A tyrosine on a surface loop marks this site on the molybdopterin synthase sulfur carrier subunit from Paenibacillus, alongside a hydrophobic patch and the C-terminal tail. All structures and binding outcomes here are computer predictions, not measurements.

Target: MQLRIQLFAGLTEQIGASTIDVSITDRDTELTSAGLMRLLSQKYPQAASLLASSFVAVNQAYADQEQRIHEGDEIAVIPPVSGG

Starting nanobody, numbered sequentially: QVQLVESGGGSVQAGGSLRLSCAASGSISSIRTMGWFRQAPGKEREGVAALIIDINFPYYANSVKGRFTVSLDNAKNTVYLQMNSLKPEDTALYYCAAGLRTSKDPPKESEYAYWGQGTQVTVSA

Folding the sequences together gives this model.
Amino acid sequence: MQLRIQLFAGLTEQIGASTIDVSITDRDTELTSAGLMRLLSQKYPQAASLLASSFVAVNQAYADQEQRIHEGDEIAVIPPVSGG
Amino acid sequence: QVQLVESGGGSVQAGGSLRLSCAASGSISSIRTMGWFRQAPGKEREGVAALIIDINFPYYANSVKGRFTVSLDNAKNTVYLQMNSLKPEDTALYYCAAGLRTSKDPPKESEYAYWGQGTQVTVSA
């Protein structure tokens, strides 16, 4: 399963890209939003703290931790945003 | 202090469209999120749509995704909710709300510090 993930704000700075591609093996085909965030934290440990404070949107809808992720979904990970 | 004033509510037949407006005034530079909530009679108030202003990112409840669009007019400090393909179940009092930060659980009402008075939307079959 191949996923494209849009990143914002501090996540783009910590990970070094605004869009990332993640390949999920067949053993991970029933991926949830929580599962995705665990994989991202493992792949990008420099961003793990900010990822823990971030939420996921799937196809422009808020995704709770149990939301299923499928190939072709529009995925965004949005960190806390503050002014200044 | 932030003041929020909704307008644009009314009655429409199913399949119709309405556009709600939320004009913000006061200390608006501190606002990070603008959201729309609705409450149908006898129901809990629910999040409908929101816009994270600094990154211009909209998101929606699944029940309205593809039918409703949130947008911002910076020149007028006004957030809009364009509601298309309206259904009788969209009938509710619609509230505009403003938050001073984003969080990892943004659908919650507790994330919003300022609220408008509400504008009624009625969709007849």
């Amino acid at each position: 399963m191949q996923l494209r993930i849009q990143l914002f704000a501090g996540l783009t700075e910590q990970i070094g890209a605004s869009t990332i591609d993640v390949s999920i093996t067949d053993r991970d085909t029933e991926l949830t939003s929580a599962g995705l965030m665990r994989l991202l934290s493992q792949k990008y440990p420099q961003a793990a703290s900010l990822l823990a404070s971030s939420f996921v949107a799937v196809n422009q809808a808020y995704a709770d931790q149990e939301q299923r992720i499928h190939e072709g979904d529009e995925i965004a990970v949005i960190p806390p945003v503050s002014g200044g | 202090q932030v003041q929020l004033v909704e307008s644009g509510g009314g009655s429409v037949q199913a399949g119709g469209s309405l556009r709600l407006s939320c004009a913000a005034s006061g200390s608006i530079s501190s606002i990070r999120t603008m959201g729309w909530f609705r409450q149908a009679p006898g129901k809990e108030r629910e999040g409908v749509a929101a816009l994270i202003i600094d990154i211009n990112f909209p998101y929606y409840a699944n029940s309205v995704k593809g039918r409703f669009t949130v947008s911002l007019d910076n020149a007028k400090n006004t957030v809009y909710l364009q509601m298309n393909s309206l259904k009788p179940e969209d009938t509710a009092l619609y509230y505009c709300a403003a938050g001073l930060r984003t969080s990892k659980d943004p659908p919650k009402e507790s994330e919003y510090a300022y609220w408008g008075q509400g504008t009624q939307v009625t969709v007849s079959a």

The binder's CDR2 covers the patch formed by target F8, F55, A57, A76 and I78. CDR3 reaches the target's tyrosine, Y62, and joins CDR1 along the tail at V81 to G83.

We begin with D54E/T102S/P107G. Binder D54 grazes target V81, T102 hydrogen-bonds to the V81 backbone, and P107 rests on Y62. The design underperforms badly in silico. No reliable pose emerges, so the loss cannot be traced to any one contact.

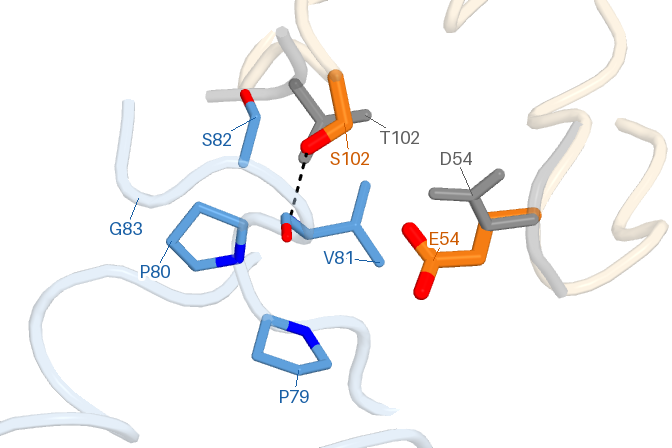
T102S and D54E beside target P79 to G83, with old side chains gray, new ones orange and the target blue. Only one of the repeated predictions is pictured each time, with dashes for its possible hydrogen bonds; the discussion ignores those that don't recur across predictions.

In N56G/D105E/P107G, binder N56 has no steady partner, while D105 hydrogen-bonds to target Y62 and P107 leans against it. The predicted effect is strongly negative, with no dependable placement. Disturbing two Y62 contacts together may be responsible.

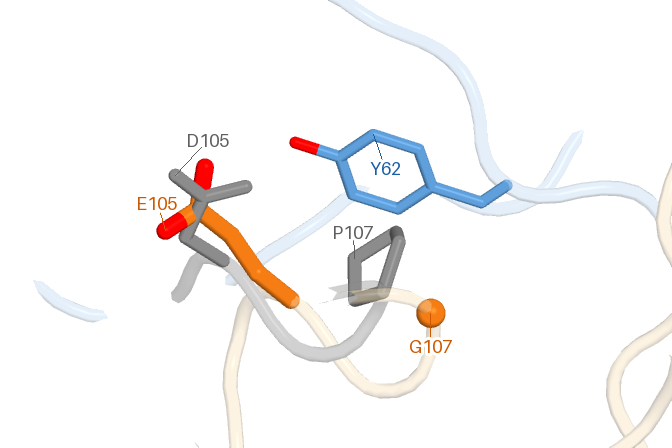
D105E and P107G near target Y62, overlaid on the earlier pose.

R32H/P58D/K104V changes binder residues that meet target S82 and G83, brush Q60, and lie against S53, respectively. Predicted affinity is essentially unchanged, so the start remains the working design. H32 keeps target S82 and V104 keeps S53, suggesting that neither positive charge is essential here.

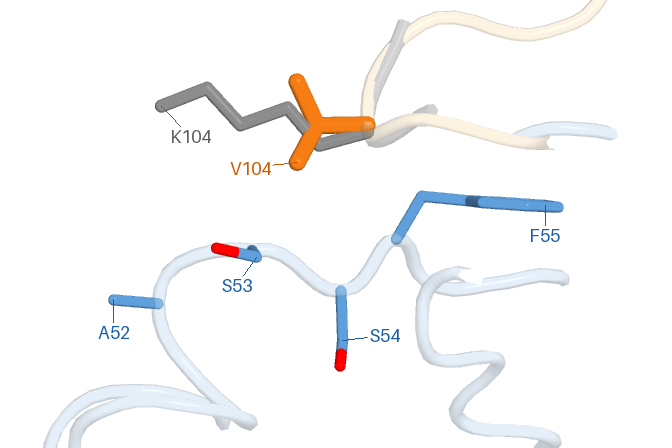
K104V alongside target A52 to F55.

Next comes I55L/R101E/P106D/P107A. Binder I55 sits on target F8 and I78, R101 skims V81, and both prolines touch Y62, with P106 also on F55. These swaps are expected to reduce affinity sharply. The pose is uncertain, but an aspartate against two aromatic rings is a plausible liability.

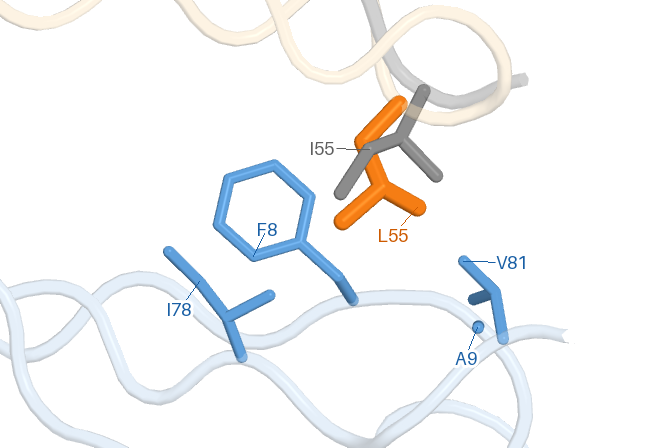
I55L among target F8, A9, I78 and V81.

D54G/R101I/P106V alters two light contacts with target V81 and the binder proline on F55 and Y62. It underperforms the start by a wide margin in silico and finds no convincing pose. Valine is still nonpolar, so proline's shape or rigidity may matter, though the other swaps could contribute.

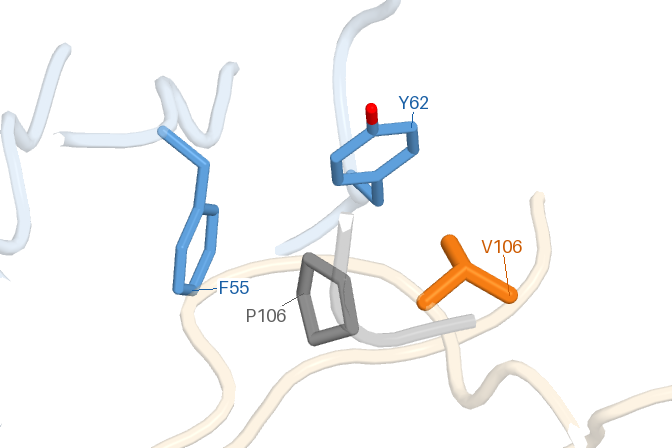
P106V by target F55 and Y62, superimposed on the earlier pose.

With F57Q/P58K/D105W we reach binder F57, which nestles among target F8, A57, A76 and I78; P58 brushes Q60, and D105 bonds to Y62. The predicted effect is large and negative, leaving the pose unresolved. Polar glutamine is probably a poor cover for that greasy patch.

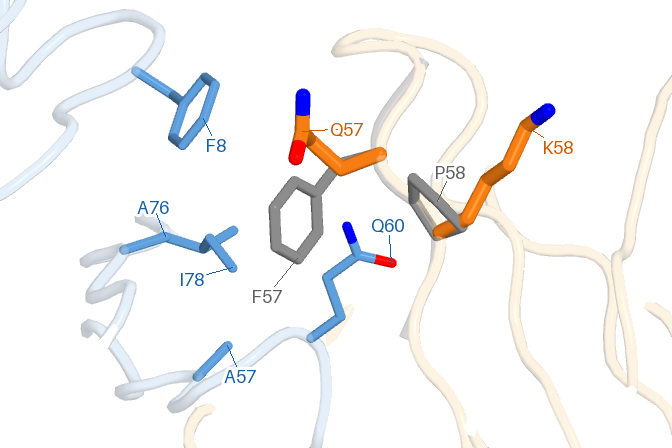
F57Q and P58K with target F8, A57, Q60, A76 and I78.

F57V/K104E/P106T replaces the same ring, along with the binder's contacts to target S53 and to F55 and Y62. Expected affinity falls steeply. Without a trustworthy pose, we can only suspect that valine is too small for the patch or that the proline is missed.

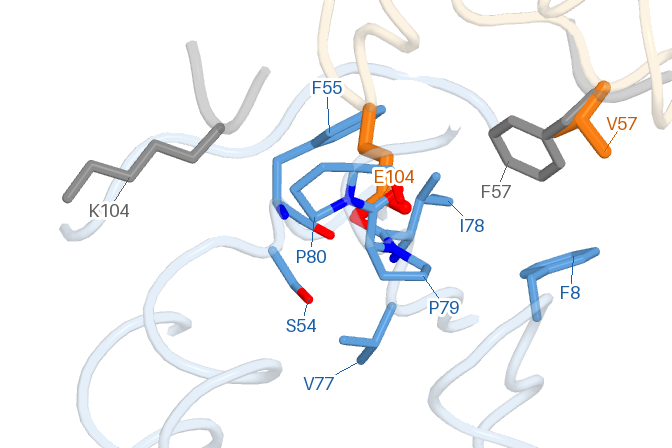
K104E and F57V laid onto the earlier pose, near target F8, S54, F55 and I78.

T102S/D105R/P107G involves the binder's hydrogen bonds to target V81 and Y62, plus its P107 contact with Y62. In silico, it underperforms heavily and cannot be placed reliably. Giving up Y62 contacts without compensation is one possible cause.

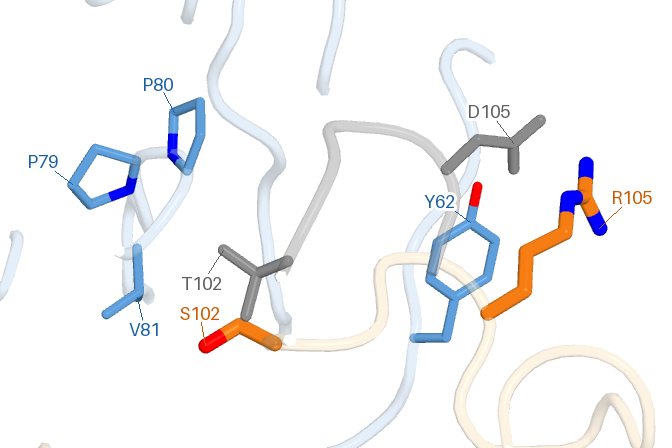
T102S and D105R with target Y62 and P79 to V81.

In Y59L/S103R/P107G, binder Y59 lies on target F55 and Y62, S103 grazes S53 and F55, and P107 meets Y62. This outperforms the start in silico and becomes the working design. L59 keeps both rings and adds target A57. Target Y62 loses its bond to D105 and most contact with binder position 107, but now hydrogen-bonds to the backbone of binder A49 and A50 and packs against A50. The T102 bond to target V81 also goes. The smaller leucine may let Y62 settle against the nanobody's body, making P107 dispensable, although no swap is isolated.

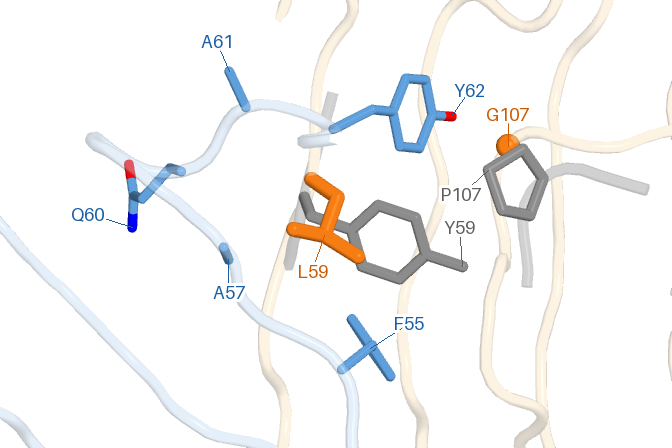
Y59L and P107G around target F55, A57 and Y62.

On that background comes T102D/K104Y/P106R. Binder T102 lightly touches target F55 and P79 to V81, K104 bonds to the A52 backbone and rests on S53, and P106 covers F55. The predicted effect is negative. Y104 shifts onto target F55 without the hydrogen bond, R106 leaves F55, and binder A50 stops packing against Y62. Together these losses probably loosen the fit.

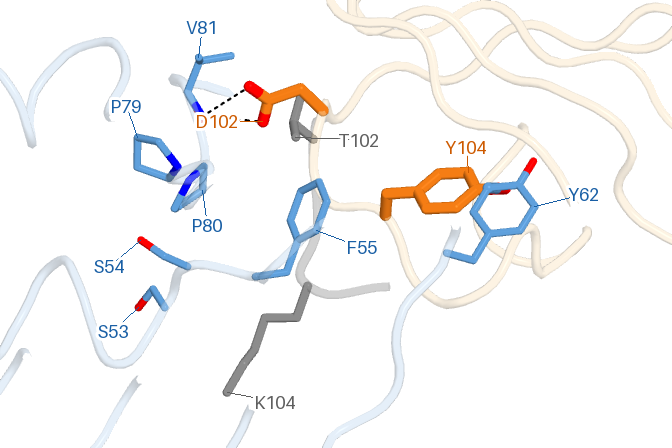
T102D and K104Y near target S53, F55, Y62 and V81.

R32V/D54E/F57Y changes the binder residues on target G83, V81 and the hydrophobic patch, respectively. The swaps are expected to enhance affinity, and all are carried forward. V32 now lies against target V81 and S82, E54 stays on V81, and Y57 keeps the whole patch while reaching Q60, as binder L59 also does. The gain may come from a ring with a polar tip suited to the patch's edge, from nonpolar contact with the tail, or both.

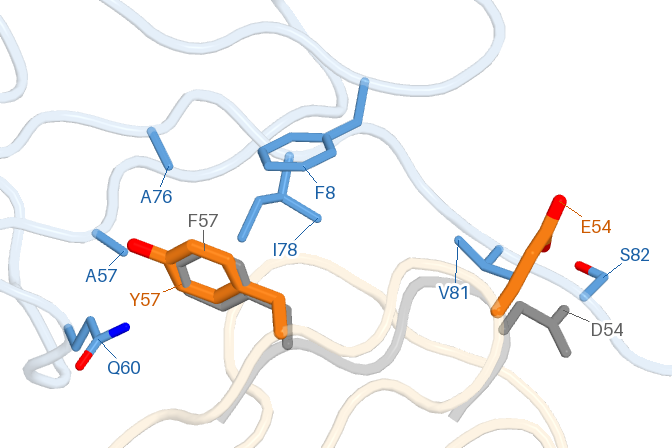
F57Y and D54E with target F8, A57, Q60, I78 and V81.

A50I/Y57D/L59D/P106V acts on the centre of the interface: binder A50 holds target Y62, Y57 covers the patch, and L59 and P106 both touch F55 and Y62. It greatly underperforms the working design in silico. No credible pose remains; burying two carboxylates would likely be costly, and isoleucine could crowd Y62.

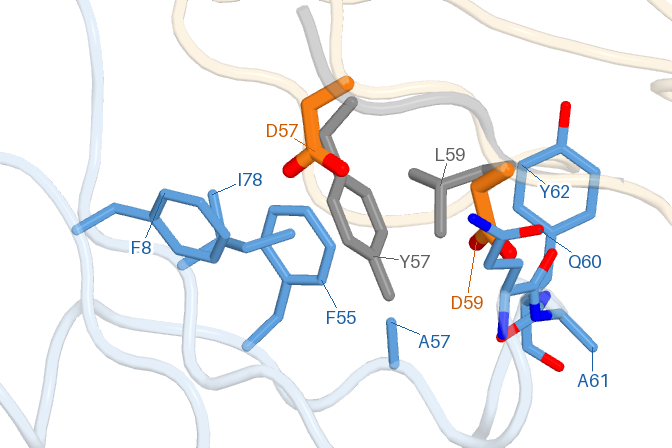
Y57D and L59D set on the earlier pose, by target F8, F55, A57 and Y62.

Y57F/L59Y/R101K/R103S restores three starting residues and exchanges one basic side chain for another. Binder Y57 and L59 span the patch, Q60 and Y62, while the arginines only skim the target's tail and F55. The predicted effect is strongly negative. F57 loses target Q60, and although Y59 keeps leucine's partners, binder A50 loses both its bond and its packing with Y62. A new backbone bond from binder S29 to target G84 evidently does not compensate. This fits the idea that tyrosine at binder position 59 obstructs the seating of Y62.

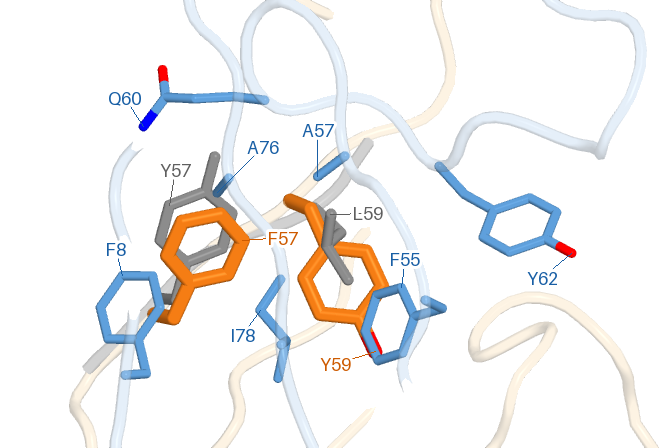
Y57F and L59Y facing target F8, F55, Q60 and Y62.

In S30H/Y57M/R101Y, binder S30 and R101 only brush the target's tail, whereas Y57 spreads across the patch. The combination is expected to reduce affinity. Y101 picks up target S82, but M57 retains only F8, suggesting that a flexible hydrophobic chain cannot replace a broad ring.

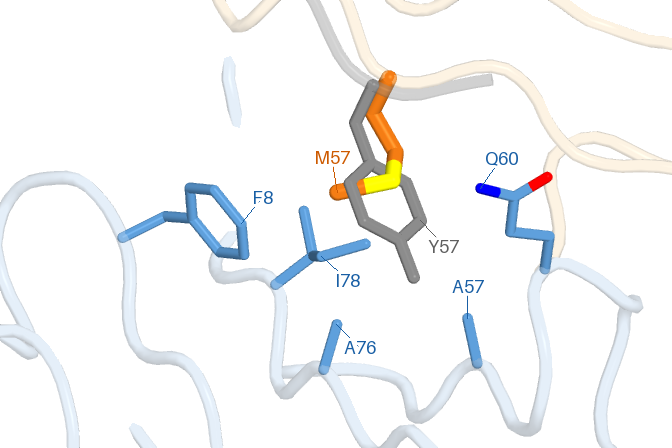
Y57M against target F8, A57, Q60, A76 and I78.

T33E/E54A/T102S/A113D includes two binder positions without steady contacts, 33 and 113. Of the others, E54 rests on target V81, and T102 touches F55 and shares a backbone hydrogen bond with V81. The predicted effect is positive, making this the working design. A54 keeps target V81, S102 lies against P80 and V81, and the new acids find no steady partner. These contacts do not readily explain the gain.

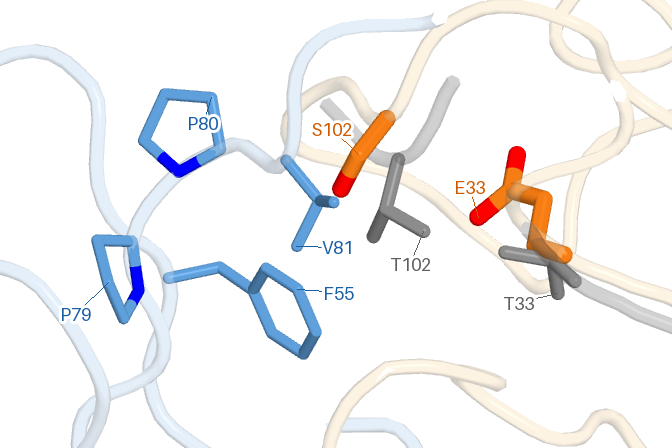
T102S and T33E with target F55 and P79 to V81.

For I55V/P58Y/K104R, binder I55 starts on target F8 and I78, P58 grazes Q60, and K104 bonds to the A52 backbone while lying along S53 and S54. The design underperforms in silico. Y58 gains a backbone hydrogen bond with target Q60, but V55 loses I78, R104 loses the A52 bond, and Y57 slips off Q60. Even conservative swaps seem able to spoil the local fit.

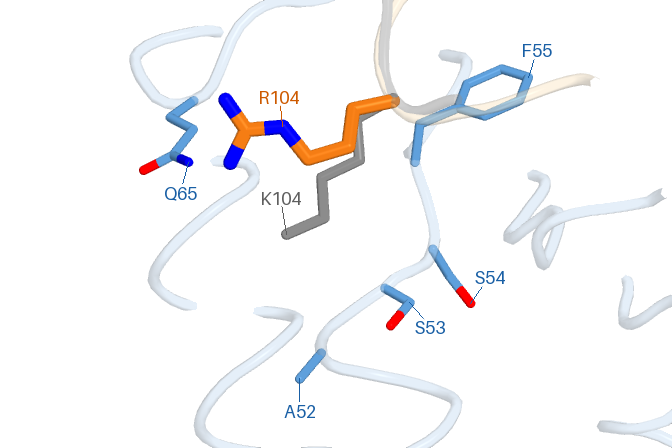
K104R beside target A52 to F55 and Q65.

The best design therefore carries R32V/T33E/D54A/F57Y/Y59L/T102S/S103R/P107G/A113D. It far outperforms the start in silico, and its interface is modelled with moderate confidence.

Final sequence: QVQLVESGGGSVQAGGSLRLSCAASGSISSIVEMGWFRQAPGKEREGVAALIIAINYPLYANSVKGRFTVSLDNAKNTVYLQMNSLKPEDTALYYCAAGLRSRKDPGKESEYDYWGQGTQVTVSA

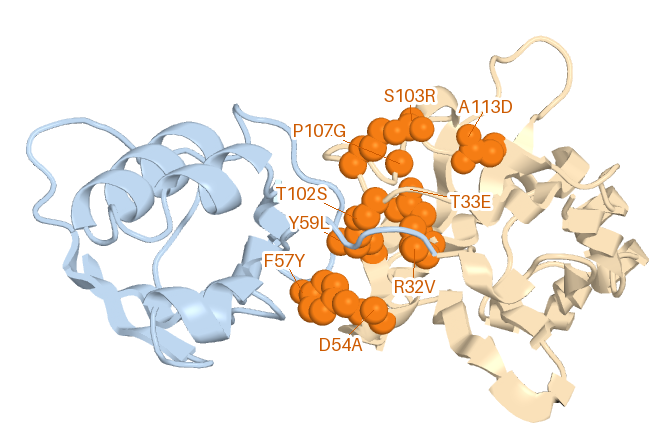
The final complex, with the target pale blue, the binder pale orange and side chains that differ from the start as orange spheres.

The predictions favor an aromatic ring at binder position 57, with tyrosine covering target F8, A57, A76 and I78 and reaching Q60, supported by binder I55 and I52. They favor leucine at 59 and a small residue at 50, a pairing that appears to let target Y62 reach the binder backbone. Binder Y60 and K65 add hydrogen bonds to the backbone of that same target loop.

In CDR3, the preferred residues are proline at 106 against target F55 and lysine at 104 reaching the A52 backbone. Compact side chains at binder positions 32, 54 and 102 suit the tail around target V81.

The predictions argue against charged or non-aromatic residues at binder position 57, an acid or bulky ring at 59, and replacing P106. Because the swaps came in groups, these preferences remain inferences, and context matters: D54E, T102S and P107G fare very badly together on the starting nanobody, yet each appears in a design with improved predicted affinity when L59 is present.